The target is the molybdopterin synthase catalytic subunit of Candidatus Methylacidithermus pantelleriae.

Target sequence: MGRILTQRDGPMEISVRLTSHPLESWELSFPLDGSSGVVLVFYGVVRREEQNHWIEALHYEAYETMAKEELFRICQELGKRYPCQRVEVVHRVGKVPVGEASLGIRVFARHRSEALGLLTELVDRLKERVPIWKAPCTINNS

Starting nanobody, numbered sequentially along the chain: QVQLVESGGGLVQVGGSLRLSCVVSGSVSSLLVMGWYRQAPGKRREMVADIFATGNIKYAGSVKGRFTISRDNAKKTSYLQMNNVKPEDTGVYYCRLVSEYAYWGQGTQVTVSS

Backbone model:
């Protein structure tokens, strides 16, 4: 009989990436080993309206090395509080058209409470500490 | 509307000191990076110093050891302490804020005279 009542011991797995390419779709057809009861997927998607203007895209800039390091550190801090199994964070840099995702977060956990808690705090801390920002909007017709 | 207002510019003698201040007014979601850039006549605007929300600081090589950047988050203010100034430090100094977007001040003139 396995350790059904024992929570996983050890550090949460962390994957952090910045990319200039469109984010891949995280379909639910992936191999799981049966230890996760929850997979959360969060996308930050570029909306058509930005600062009371209609836009065609946002342009994200970053201090890339520092952004990746700080994202990783945030995930480490949150993994100590929320016993999740894995967190994946991908933020897009460069031009991101309306309707495309600029941010993807996927969280694997046994139960929903720790997954939702981690996700909520991760997004807040990302906006507070990670040097990724929007360059001037592409409001013109280009 | 977010505005960045520089103050403290002016005339300073070679080897002297000057302190620039930049106050952020208006609502911003964060103070991710506060920085100072400068532009001499006929030159491109160049980074002088950046101070990050994490506490990290970066300086241009030409000012390292002479200039010190600091920030006061409660006052939404950054400071550039310029010591041992040289003629090549002459230019318009712009403060910069990185929040959800990047914002620039209108600039303050610094003139180093012999």
């Amino acid at each position: 009989m396995g350790r059904i009542l024992t929570q996983r011991d050890g550090p949460m797995e962390i994957s952090v990436r910045l990319t200039s390419h469109p984010l891949e779709s995280w379909e639910l057809s992936f191999p799981l080993d049966g230890s996760s009861g929850v997979v959360l997927v969060f996308y930050g998607v570029v909306r058509r309206e930005e600062q009371n203007h209609w836009i065609e895209a946002l342009h994200y800039e970053a201090y890339e090395t520092m952004a990746k390091e700080e994202l990783f550190r945030i995930c480490q801090e949150l993994g100590k509080r929320y016993p999740c199994q894995r967190v994946e964070v991908v933020h897009r840099v460069g031009k991101v058209p309306v309707g495309e995702a600029s941010l993807g977060i996927r969280v694997f956990a046994r139960h929903r409470s720790e997954a939702l808690g981690l996700l909520t705090e991760l997004v807040d801390r990302l906006k507070e500490r990670v040097p990724i920002w929007k360059a001037p909007c592409t409001i013109n017709n280009s | 509307q977010v505005q960045l207002v520089e103050s403290g510019g002016g005339l300073v003698q070679v080897g002297g000191s000057l302190r620039l201040s930049c106050v952020v007014s208006g609502s911003v979601s964060s103070l991710l990076v506060m920085g100072w850039y400068r532009q001499a006549p006929g030159k491109r605007r160049e980074m002088v110093a950046d101070i990050f929300a994490t506490g990290n600081i970066k300086y241009a090589g030409s000012v390292k050891g002479r200039f010190t950047i600091s920030r006061d988050n409660a006052k939404k203010t950054s400071y550039l302490q310029m010591n041992n100034v040289k003629p090549e430090d002459t230019g318009v100094y712009y403060c910069r804020l990185v929040s959800e977007y990047a914002y620039w001040g209108q600039g303050t003139q610094v003139t180093v005279s012999s």

All structures and binding effects here are model predictions, and experiments might show something different.

With V98→P + Y101→R in CDR3, the modelled interface deteriorates sharply. In the starting design, which is the initial template, V98 rests on the target's W133, while Y101 hydrogen-bonds to the target's E50 and lies against Q51 and K134. The variant cannot be placed reliably. Proline may distort the loop, and arginine may be repelled by K134.

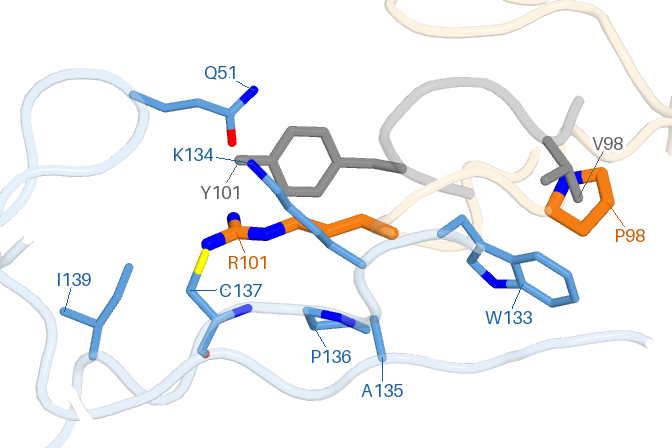
V98→P + Y101→R overlaid on the template's pose near target Q51, W133 and K134, with old side chains gray, new ones orange and target residues blue. Each close-up shows one of several predicted models, with close polar atoms joined by dashes; the description keeps to bonds found in a majority of the models.

F52→Y + E100→M is predicted to be very harmful. F52, in CDR2, sits against the target's Y63 and M66. E100, although near the like-charged target E50, forms a salt bridge and a backbone hydrogen bond with target K134. No dependable pose emerges, perhaps because methionine cannot keep the salt bridge or the added hydroxyl fits poorly.

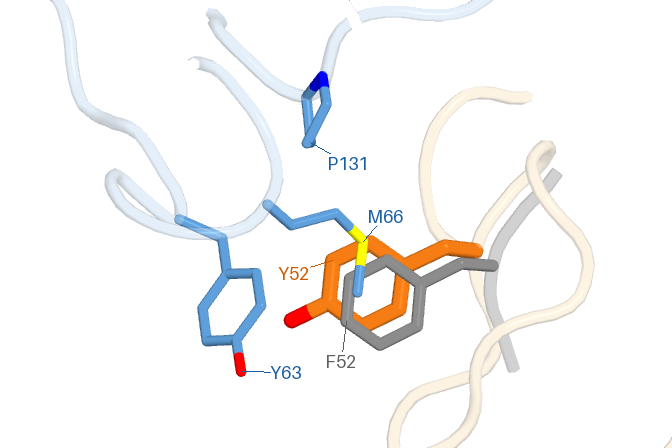
F52→Y beside target Y63, M66 and P131.

Computed binding goes down with N56→W + Y101→S. The template's N56, in CDR2, touches target M66, and the variant's placement is uncertain. Tryptophan may be too bulky there, while serine is probably too short to replace the tyrosine's contacts with target E50, Q51 and K134.

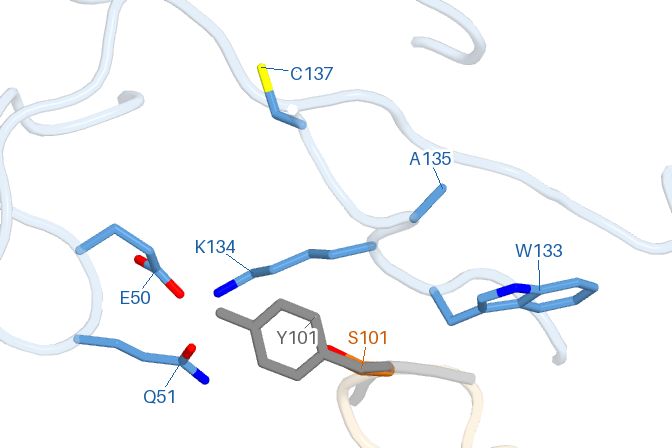
Y101→S near target E50, Q51 and K134.

R96→Y + Y101→H is predicted to destabilize the complex severely. The edits remove the hydrogen bond from CDR3's R96 to target Y63 and the tyrosine hydroxyl facing target E50. Histidine keeps a ring but has less reach. With no reliable pose, neither edit can be singled out.

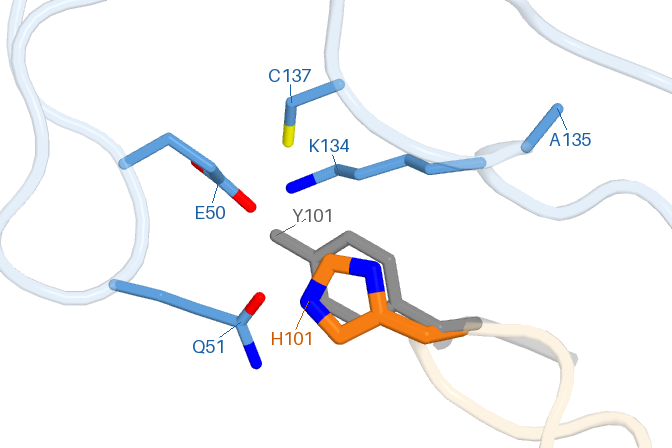
Y101→H overlaid on the template's pose near target E50, Q51 and K134.

For L32→Y + R96→M, computed binding falls steeply. L32, in CDR1, nestles against the target's E128, R129 and V130, where a tyrosine may not fit. Methionine lacks the donor groups with which R96 bonds to target Y63. Both explanations are tentative, as the binding geometry is unresolved.

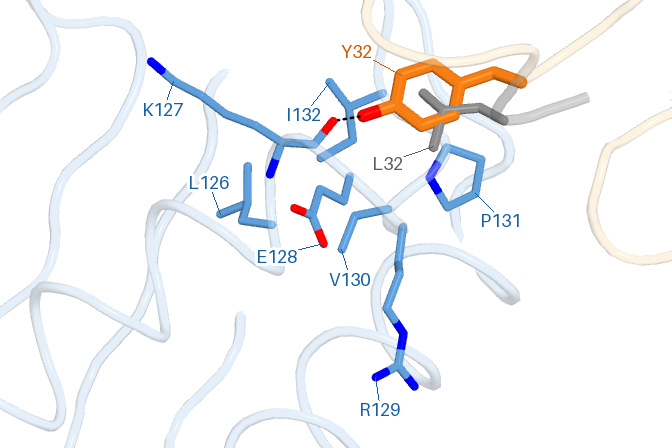
L32→Y beside target E128, R129 and V130.

The modelled interface also deteriorates greatly with R96→P + Y101→K, and no trustworthy pose is found. Proline cannot hydrogen-bond to target Y63 and may disturb the base of CDR3. Lysine could pair with target E50, but it gives up the flat ring and brings positive charge near target K134.

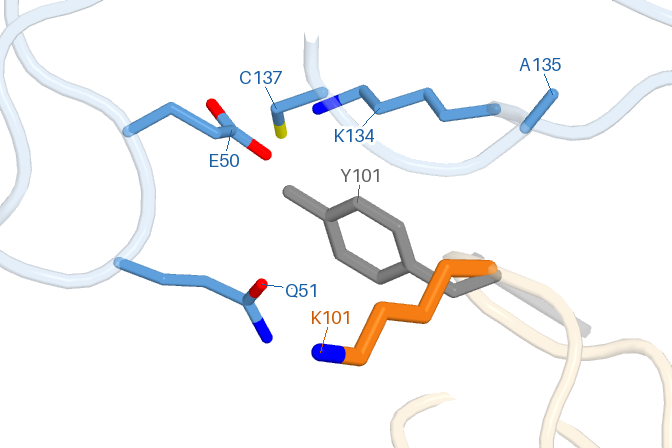
Y101→K overlaid on the template's pose near target E50, Q51 and K134.

With V98→I + A102→Q, the modelled interface improves. Isoleucine lies on target W133 as valine does, and glutamine, like alanine, only grazes target W133 and K134. The unchanged partners leave the gain unexplained, although an extra carbon at position 98 may cover the indole ring better. This variant becomes the template.

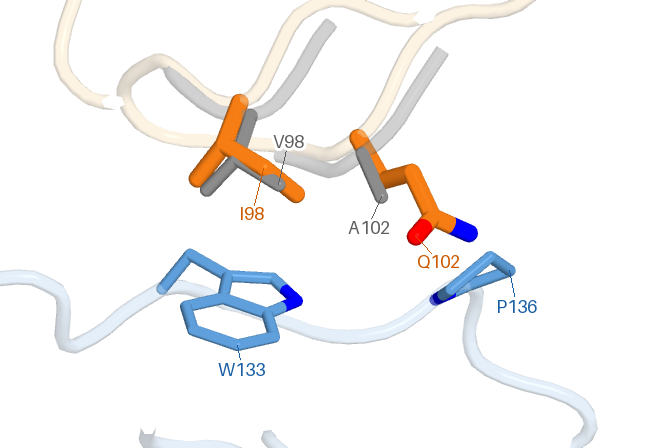
V98→I + A102→Q near target W133 and P136.

L32→V + V33→G is predicted to be strongly harmful. Both edits shrink CDR1 side chains, one against target E128 to V130 and the other against target Y63, and the variant has no well-defined pose. Glycine may leave a gap beside Y63 and loosen the loop.

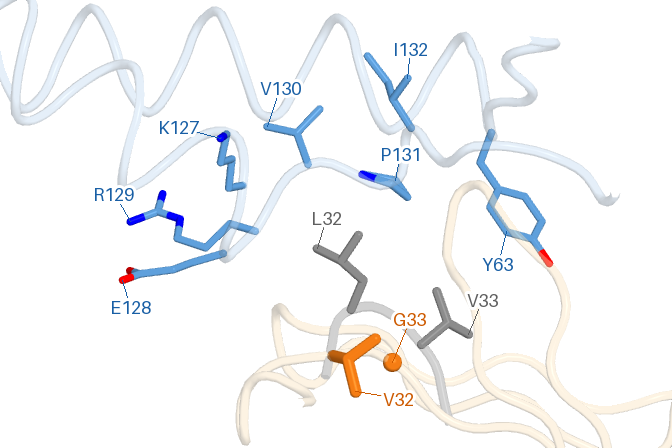
L32→V + V33→G overlaid on the template's pose near target Y63 and E128 to P131.

L32→V + T54→S is predicted to stabilize the complex. V32 keeps target R129 and V130 and trades E128 for P131, while S54, in CDR2, only brushes target E70, which threonine pressed against. The binder's Y37 gains a hydrogen bond to target Y63, and its A53 meets target R129. Smaller side chains may let the loops settle closer. Both edits enter the template, and the tolerance of valine suggests that V33→G caused the preceding loss.

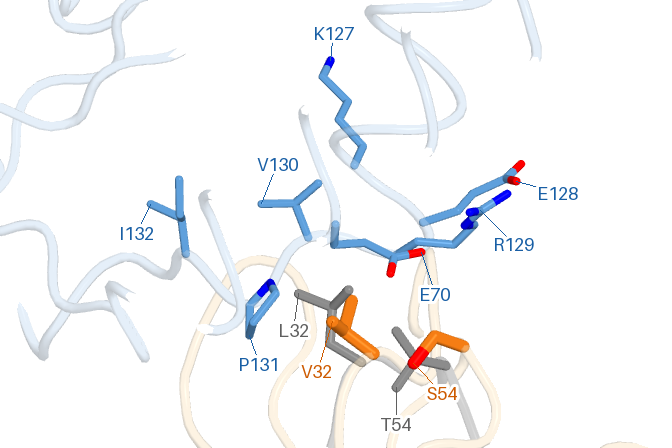
L32→V + T54→S near target E70 and E128 to P131.

Computed binding drops sharply with D50→I + R96→L. Both original residues hydrogen-bond to target Y63, whereas I50 merely rests against it and L96 hardly reaches it. The binder's A53 also loses target R129. Nonpolar side chains appear to be poor substitutes for this polar pair.

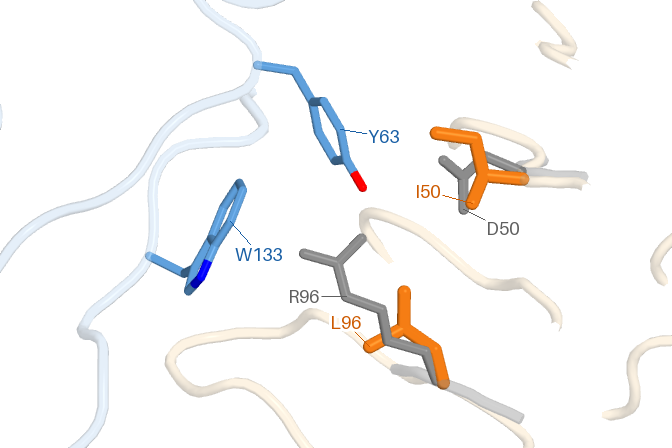
D50→I + R96→L near target Y63 and W133.

R96→Q + I98→M is predicted to destabilize the complex greatly. Q96 makes no lasting contact with the target, while M98 keeps target W133 and extends to Y63, against which the binder's D50 now also packs. The added packing does not rescue the variant. Glutamine is polar, so arginine's length or charge may be what matters, although the methionine could share the blame.

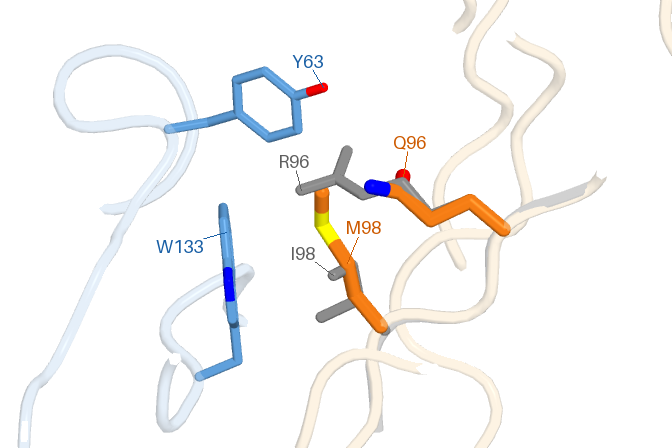
R96→Q + I98→M near target Y63 and W133.

S30→H + S54→L leaves computed binding about the same. In CDR1, the hydrogen bond from S30 to the backbone of target K127 gives way to histidine lying on K127 and E128. L54 reaches target R129, where serine only skimmed E70. Gains and losses may cancel, and the template is retained.

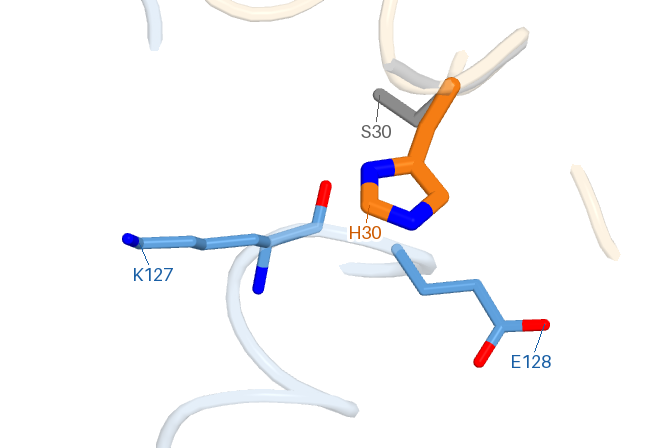
S30→H beside target K127 and E128.

V33→L + Y103→T is predicted to be harmless, though without benefit. L33 still lies on target Y63, and T103 drops a faint CDR3 contact with target Q51. The binder's Y37, D50 and R96 all lose their hydrogen bonds to Y63. The contacts do not explain why this costs so little, and it suggests that D50 and R96 may contribute more than those bonds. The template is unchanged.

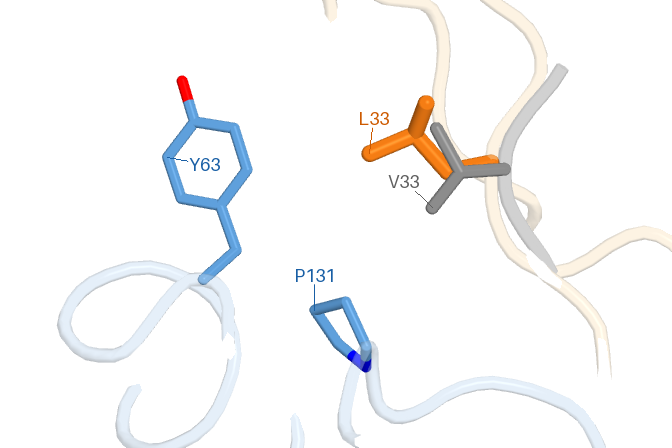
V33→L beside target Y63 and P131.

The modelled interface deteriorates with F52→L + Y103→G. F52 spans target Y63, M66 and P131, whereas leucine keeps only M66 of these and picks up E70. G103 loses the marginal contact with target Q51. A new hydrogen bond from S54 to target E70 and packing of I98 on target Y63 do not compensate. Losing the phenyl ring is a plausible cause, though glycine may also loosen CDR3.

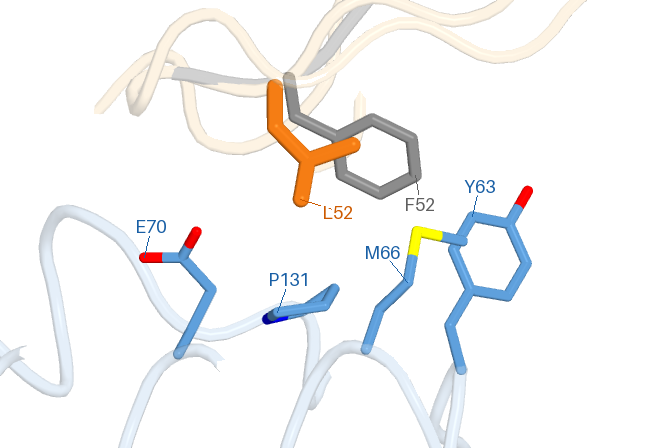
F52→L among target Y63, M66, E70 and P131.

V33→R + Y101→R sends computed binding far down, with no credible pose. A long, charged side chain replaces the compact valine on target Y63, and the tyrosine against target E50, Q51 and K134 is lost again. Either edit could be responsible.

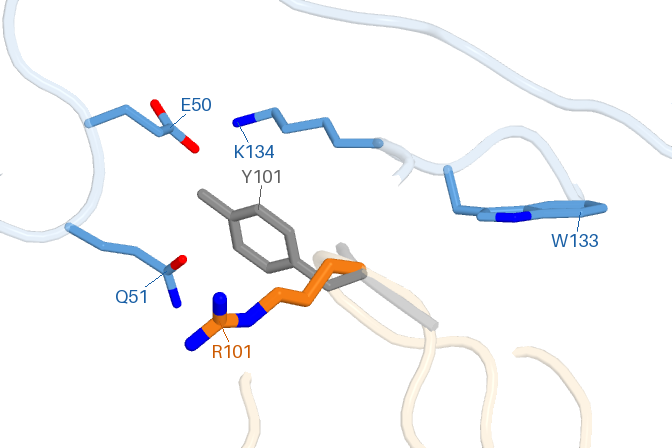
Y101→R overlaid on the template's pose near target E50, Q51 and K134.

S30→G + K58→L is predicted to be helpful. G30 gives up the serine's hydrogen bond to the target K127 backbone and only lightly touches K127 and E128. L58, in CDR2, contacts target M66 as the lysine did. The binder's Y37 loses its bond to target Y63. Leucine may be a better partner for the nonpolar methionine, but the edits are not tested separately. Both are carried into the template.

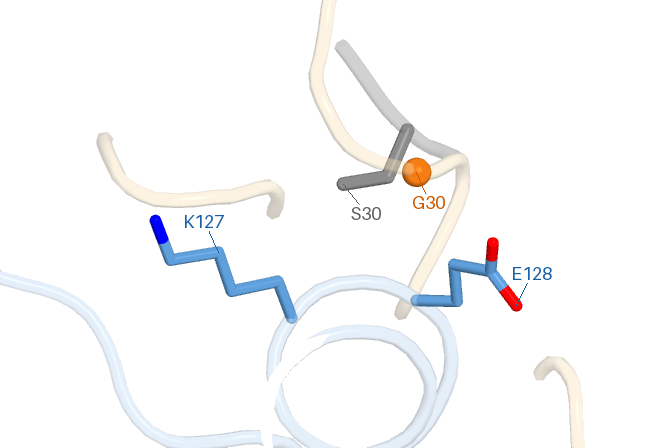
S30→G beside target K127 and E128.

With S54→N + I98→W, the modelled interface deteriorates severely and the pose becomes unreliable. S54 sits at the fringe, just touching target E70 and R73, while I98 lies on target W133. Since position 54 accepts leucine in another variant, crowding by the tryptophan seems the likelier cause.

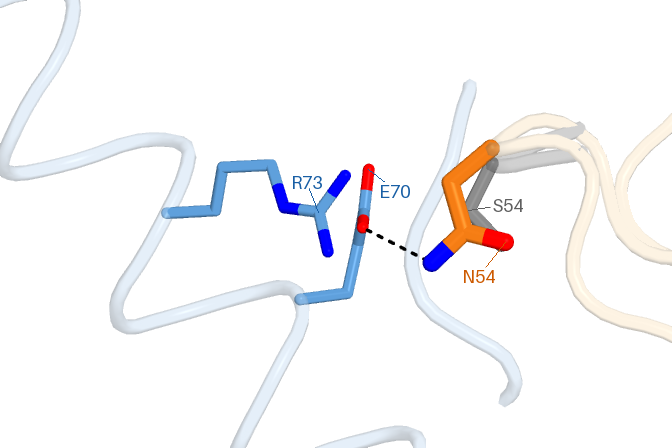
S54→N near target E70 and R73.

Computed binding goes down with S54→D + N56→V. D54 forms a salt bridge with target R73 but also presses against the like-charged E70. V56 packs on target M66, which asparagine only grazes in the template. Repulsion may outweigh these gains, or valine may suit the CDR2 turn poorly.

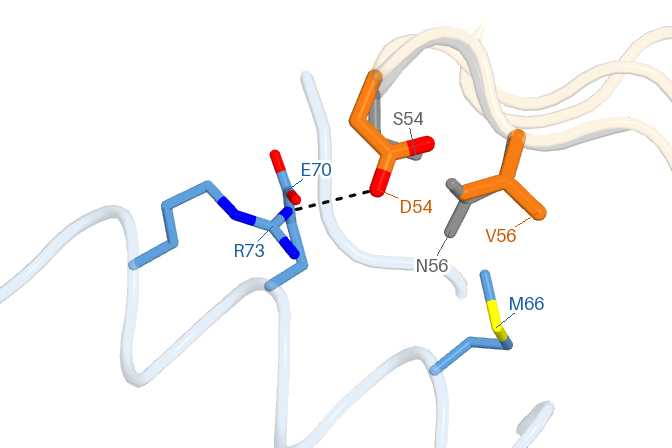
S54→D + N56→V near target M66, E70 and R73.

The best design overall carries S30→G + L32→V + T54→S + K58→L + V98→I + A102→Q. Its predicted binding is far better than that of the starting nanobody, and its interface is modelled with confidence.

Final sequence: QVQLVESGGGLVQVGGSLRLSCVVSGSVSGLVVMGWYRQAPGKRREMVADIFASGNILYAGSVKGRFTISRDNAKKTSYLQMNNVKPEDTGVYYCRLISEYQYWGQGTQVTVSS

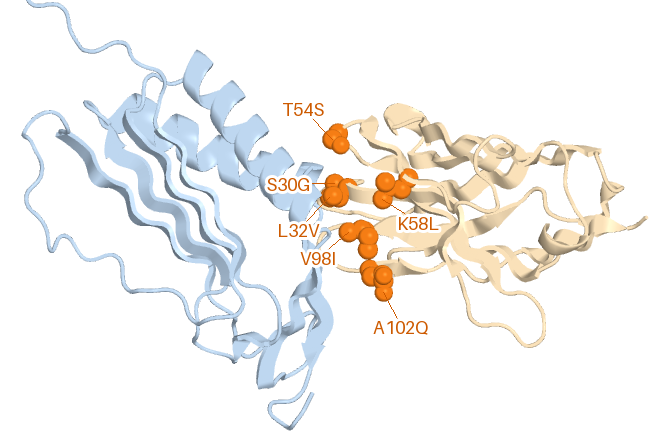
The final complex, with the target pale blue, the binder pale orange and side chains that differ from the start as orange spheres.

The predictions favor a binder that surrounds the target's Y63 with polar D50 and R96, an aliphatic residue at position 33, and F52, whose ring also covers target M66 and P131. They favor modest nonpolar side chains nearby: V32 on target E128 to P131, A53 on target R129, L58 on target M66 and I98 on target W133.

In CDR3, Y101 bonds to target E50 and lies against Q51 and K134. E100 pairs with the backbone of target K134 and, in the final model, forms its salt bridge with target K127, whose backbone also bonds to the binder's S29. Positions 30 and 54 appear more permissive.

Because edits come in pairs, the cautions are inferences. The predictions argue against replacing F52, R96, E100 or Y101, against glycine or arginine at position 33, against aromatic bulk at positions 32, 56 and 98, and against negative charge beside the target's E70.